# Mutational analysis of a minibinder against a tetratricopeptide repeat-containing protein

The target is a tetratricopeptide repeat-containing protein.

Target sequence: MKHLIIIATLIVSGLVNAQTSYEKGMEKAFDFWRSNNPTEASNLFERIAAAETDNWLPPYYAAQINVLYSFGEQDEEKLSAQLKKAQDLINDATAISKENPEILVLQALLHTAWVAYDGATYGMTLSGKVVELYAKAAKLAPNNPRVVFCKAEWDMGGAKYFGQDTTPFCKDIERAIELFANFKPETPFHPNWGKERAEQVLATCKQ

Starting binder sequence: DDDDDDDDDDDKSFSFYLAFYPMFPLLLILKKLKKNGDDDDSDDTKKIRKKVKKLEKFLKDFRSSMAKRSESFVNDPQ

All structures and outcomes below reflect how a computational model sees the interface, and none is a laboratory measurement.

## Step 1. L18N

L18N, in the binder's second helix, is predicted to be neutral. The leucine rests against the target's F162, whereas the smaller, polar asparagine finds no lasting partner. Binder F20 picks up F162 as other contacts shift, which may explain why the leucine is dispensable. The starting design remains the parent sequence.

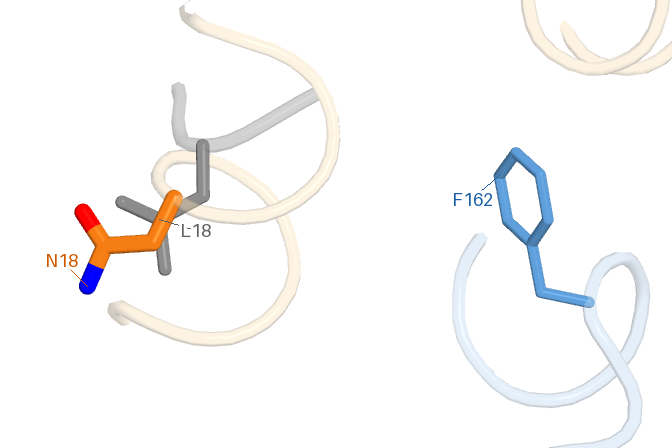
L18N beside target F162, with the old side chain in gray, the new one in orange and the target in blue. Dashes in these pictures mark polar contacts in a single prediction; the text goes by what most predictions agree on, which may be fewer bonds.

## Step 2. R63Y

In the third helix, R63Y is predicted to be severely deleterious. The arginine lies against target F71 and A116 and hydrogen-bonds to the backbone of target S70 and E73. With tyrosine, the model cannot place the binder reliably, so the new contacts are unknown. A rigid phenol probably cannot replace a flexible chain tipped with several hydrogen-bond donors. The mutation is discarded.

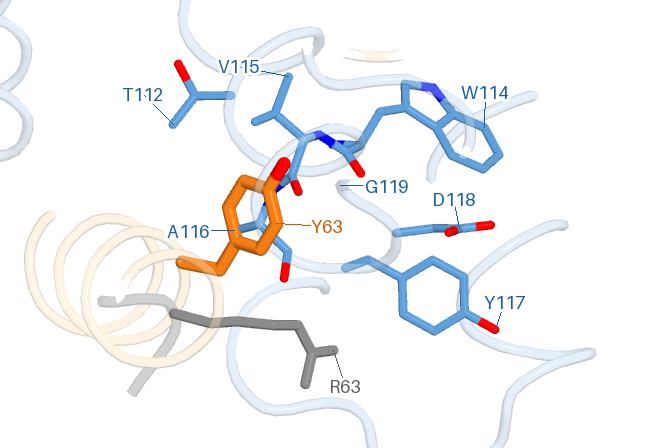
R63Y, with the variant laid onto the earlier design's pose, near target T112, V115, A116 and Y117.

## Step 3. Y21R

Y21R, in the second helix, leaves the modelled interaction essentially unchanged. Both residues pack against the target's M124. The aliphatic stretch of arginine can apparently stand in for the ring, and its charge finds no target partner. The parent sequence keeps Y21.

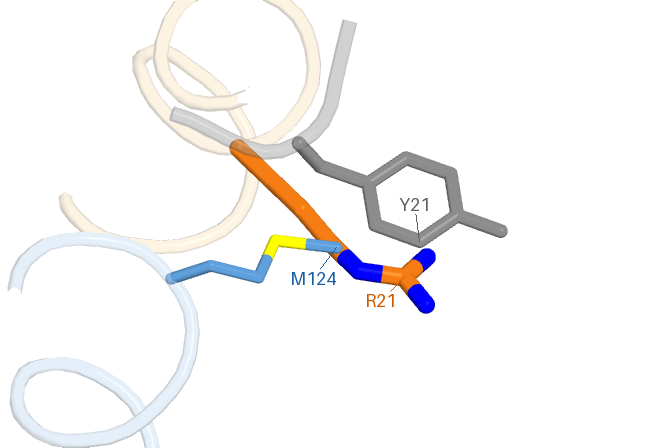
Position 21 in Y21R, next to target M124.

## Step 4. R69W

The third-helix mutation R69W is predicted to stabilize the complex. The arginine packs on target L68 and R197 and forms a salt bridge with E153, but it also brings its positive charge close to that of R197. Tryptophan gives up the salt bridge, keeps the packing and reaches target W193 as well. Broader nonpolar contact and relief from repulsion plausibly outweigh the lost ion pair. This variant becomes the parent sequence.

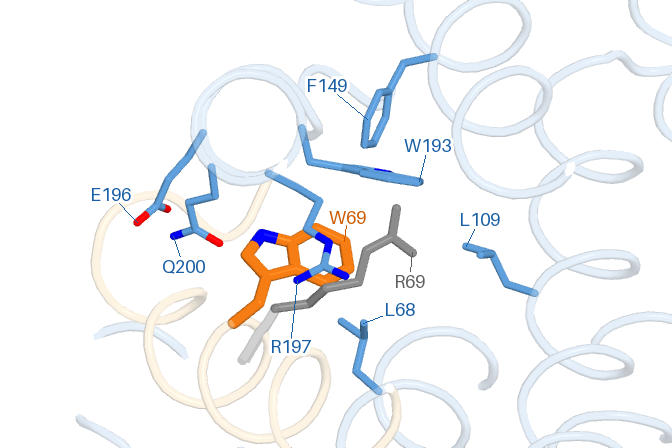
R69W among target residues including L68, W193 and R197.

## Step 5. L55F

L55F, also in the third helix, is neutral in silico. The leucine only grazes target F162, while the phenylalanine packs on target Y161 and makes a backbone hydrogen bond to it. Meanwhile, binder K54 and K57 lose their contacts with these aromatic residues, so the larger side chain seems to redistribute packing without a net gain. It is not adopted.

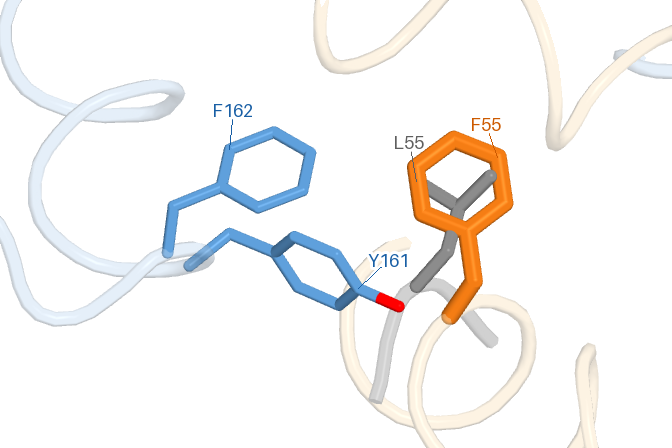
L55F alongside target Y161 and F162.

## Step 6. V74M

Near the end of the third helix, V74M is predicted to have little effect. Valine touches target W33, R34 and N36, and methionine retains W33 and N36 but loses R34. A longer, more flexible hydrophobic chain appears to offer no advantage here, and V74 stays.

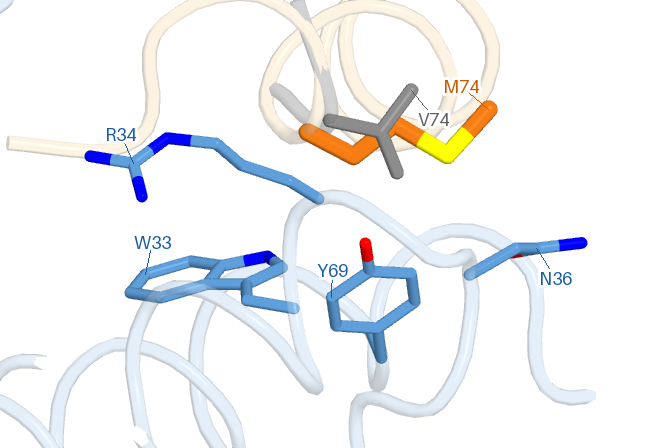
V74M with target W33, R34, N36 and Y69.

## Step 7. V74Y

The V74Y variant performs on a par with the parent sequence in silico. Tyrosine meets the same target residues as valine: W33, R34 and N36. Taken with the methionine result, this suggests a site that has room for different shapes but does not reward bulk. The parent sequence is unchanged.

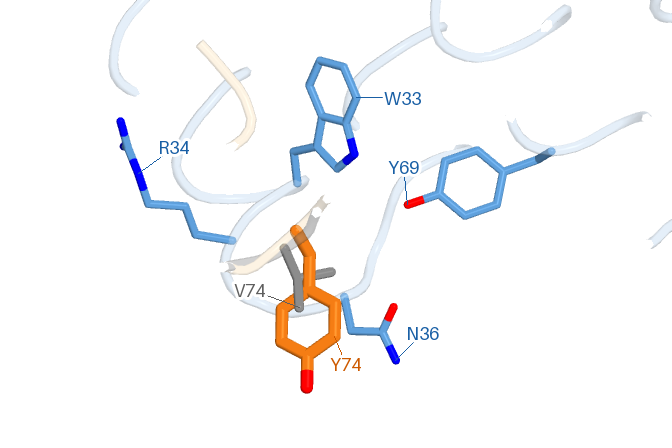
V74Y facing target W33, R34 and N36.

## Step 8. P22Q

With P22Q, in the second helix, the modelled interaction gets stronger. Proline has no persistent target contact, whereas glutamine packs on target F162. Binder L18 also gains F162 and A19 gains target Y161, although binder F20 loses G158 and F162. Proline lacks the amide hydrogen needed for helical hydrogen bonding, so the benefit may come from a better-seated helix as well as from the new side chain. P22Q is carried forward alongside R69W.

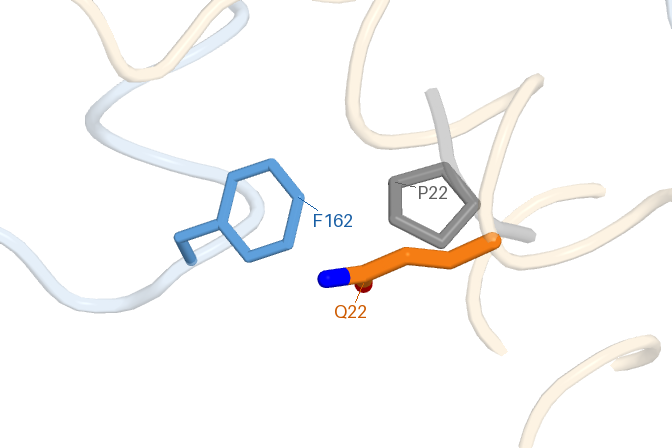
P22Q and the neighbouring target residue F162.

## Step 9. F16M

F16M, earlier in the same helix, is predicted neither to boost nor to diminish binding. Both side chains cover target W154, G157 and G158. Glycines leave the target's helical backbone exposed as a flat surface, which methionine can apparently cover adequately in this background. The parent sequence retains phenylalanine.

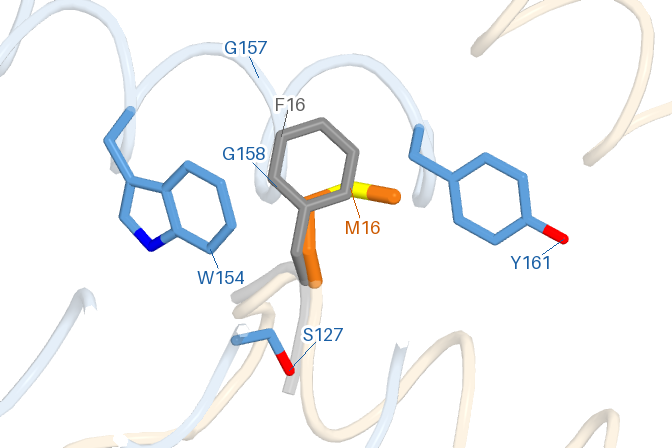
F16M near target W154, G157 and G158.

## Step 10. Q78M

At the binder's C-terminus, Q78M is predicted to be neutral. Methionine preserves the packing on target F30 and F189 and the backbone-to-backbone hydrogen bonds with N192 and W193. It cannot reproduce the glutamine's side-chain hydrogen bonds to the backbone of target P188 and H190. These seem to add little, or else nonpolar packing makes up for them. Q78 is kept.

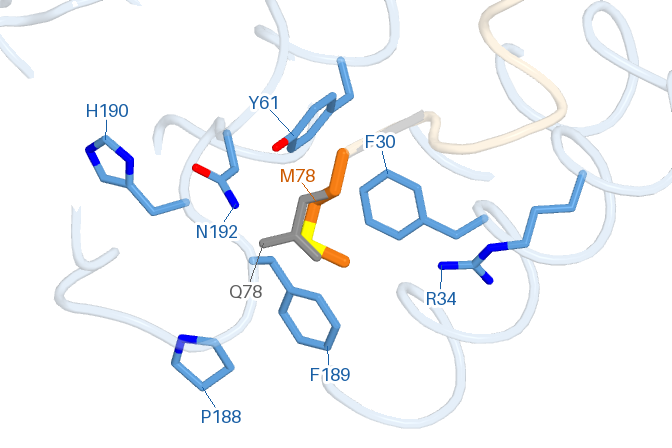
Q78M among target F30, P188, F189, H190 and N192.

## Step 11. F20H

F20H, in the second helix, is predicted to diminish binding. Phenylalanine spans a largely nonpolar target patch formed by V115, G119, G123, M124 and S127. Histidine leaves this patch and touches only G158, while binder F14 loses target F162 and Q164. Binder F24 takes up V115 and G119, evidently without compensating in full. The smaller, more polar imidazole is probably a poor match for this surface, and the mutation is rejected.

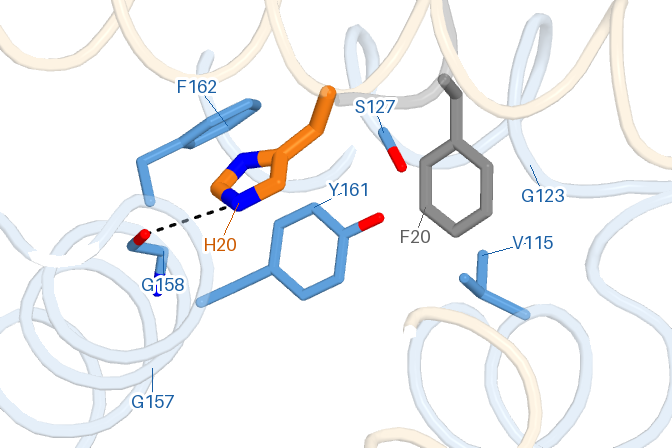
F20H with surrounding target residues, including V115, G123, S127 and G158.

## Step 12. D5A

In the acidic N-terminal loop, D5A makes no appreciable difference in silico. Neither aspartate nor alanine stays in contact with the target, so removing this charge has no obvious way to affect the interface. The parent sequence stands.

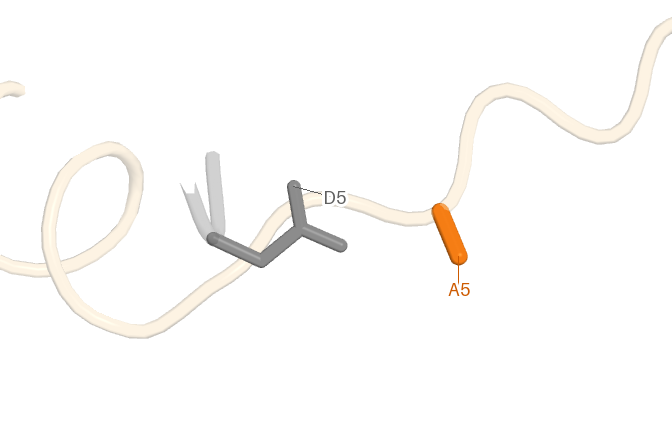
D5A, with the old binder laid onto the new pose and no target residue close enough to be drawn.

## Step 13. M66F

The third-helix variant M66F outperforms the parent sequence in silico. Methionine packs on target F71 alone, whereas phenylalanine contacts both F71 and T112, taking over the latter from binder F62. A broad, rigid ring may fill this space better than a flexible chain and pair more favorably with the aromatic F71. M66F joins P22Q and R69W in the parent sequence.

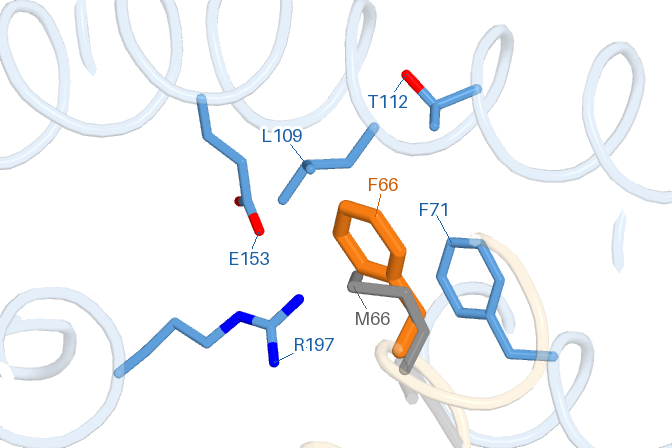
M66F near target F71, L109 and T112.

## Step 14. A67I

At the adjacent position, A67I is predicted to leave the stability of the complex about the same. Alanine touches target F71, and isoleucine extends this contact to G72. Elsewhere, binder F73 gains target Q64 and binder L59 loses target A116. The added bulk is accommodated, but a methyl group appears sufficient, and alanine remains.

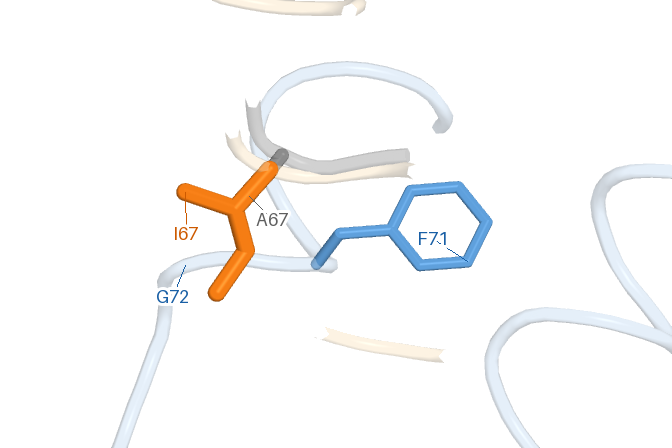
A67I next to target F71 and G72.

## Step 15. L55F

Introduced into the current parent sequence, L55F is predicted to be neutral. Here leucine already packs on target Y161, and phenylalanine does the same, while binder K54 loses its contact with that ring. As in step 5, the target's aromatic surface seems indifferent to which of these hydrophobic residues it meets. L55 is retained.

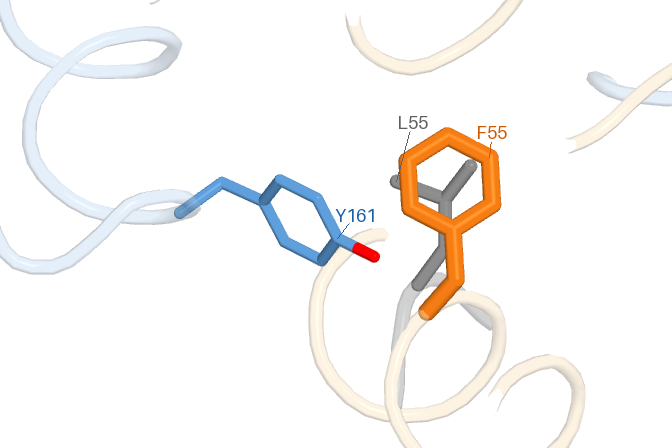
L55F against target Y161.

## Step 16. F16M

In the background that now includes M66F, the F16M variant underperforms in silico. Methionine still packs on target W154, G157 and G158, just as phenylalanine does, so the contacts do not explain the decline. Since the same mutation is neutral in step 9, methionine is best regarded as a context-dependent substitute for the ring. It is not carried forward.

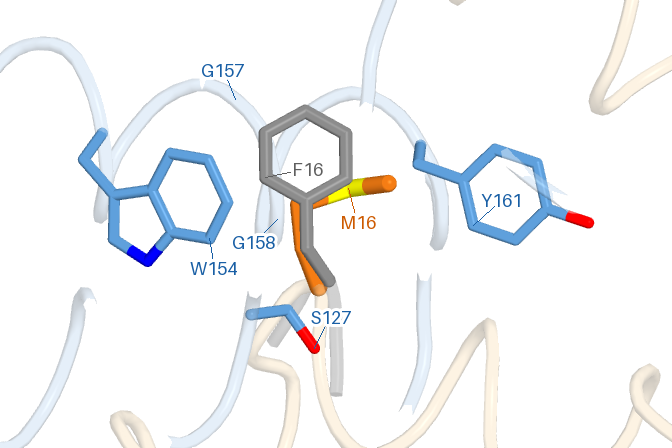
F16M with target S127, W154, G157, G158 and Y161.

## Step 17. F14H

F14H, in the loop before the second helix, is predicted to destabilize the complex. Phenylalanine packs on target F162 and Q164, and its backbone hydrogen-bonds to that of target A159. Histidine merely brushes F162, and the hydrogen bond disappears. The hydrophobic ring probably holds the loop where its backbone can pair with the target. The parent sequence keeps F14.

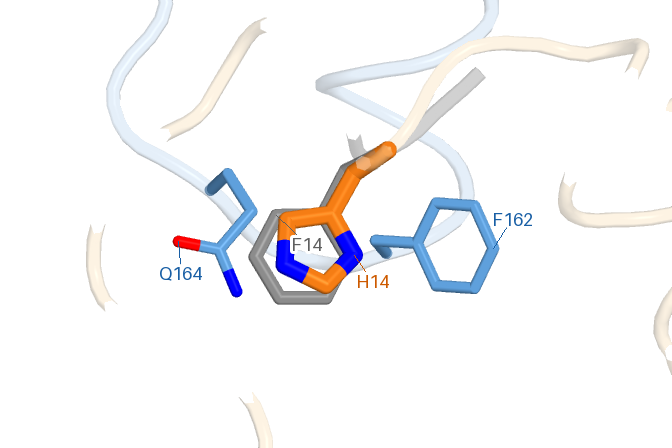
F14H beside target F162 and Q164.

## Step 18. Q78L

With the C-terminal mutation Q78L, the modelled interaction holds steady. Like methionine, leucine loses the side-chain hydrogen bonds to target P188 and H190 but keeps the packing on F30 and F189 and the backbone pairing with N192 and W193. The shared contacts therefore appear to matter more than the amide group. The mutation is not adopted.

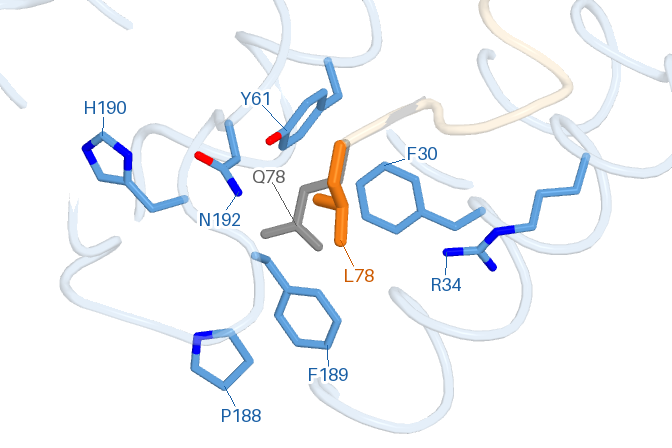
Q78L near target F30, F189, H190 and N192.

## The final design

The best design is P22Q/M66F/R69W, which has a confidently modelled interface and outperforms the starting binder in silico by a wide margin.

Final binder sequence: DDDDDDDDDDDKSFSFYLAFYQMFPLLLILKKLKKNGDDDDSDDTKKIRKKVKKLEKFLKDFRSSFAKWSESFVNDPQ

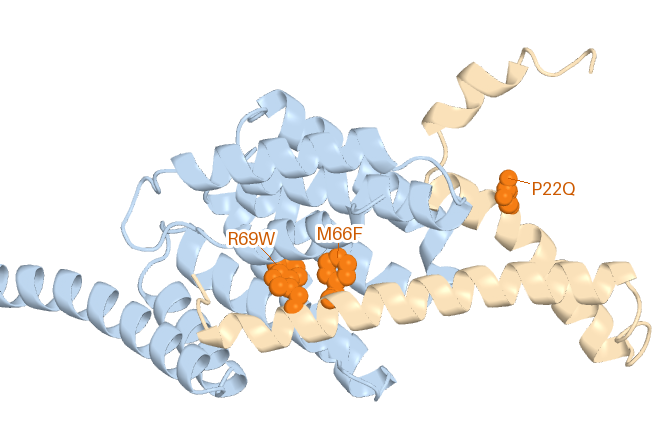
The final complex, with the target in pale blue, the binder in pale orange and the side chains that differ from the start as orange spheres.

## What the target asks of a binder

The predictions favor a largely hydrophobic, aromatic interface with a well-placed polar anchor. That anchor is binder R63, which hydrogen-bonds to the backbone of target S70, F71 and E73 in the final model, and whose replacement by tyrosine is the most damaging mutation tested. Further along the third helix, the predictions favor phenylalanine at position 66, against target F71 and T112, and tryptophan at position 69, against target L68, W193 and R197.

In and just before the second helix, the preferred residues are phenylalanines: binder F14 on target F162 and Q164, F16 on W154 and the nearby glycines, and F20 on the patch around V115 and M124. Glutamine is favored over proline at position 22, beside target F162. Binder F58 and F73 also pack against the target, but their importance is untested.

Binder positions 5, 18, 21, 55, 67, 74 and 78 tolerate the mutations tried without a predicted gain, so an extra contact or a larger side chain is not enough in itself. The predictions argue against losing R63, placing histidine at 14 or 20, and relying on methionine at 16. They also suggest avoiding a positive charge at 69, next to the target's R197, even when it forms a salt bridge.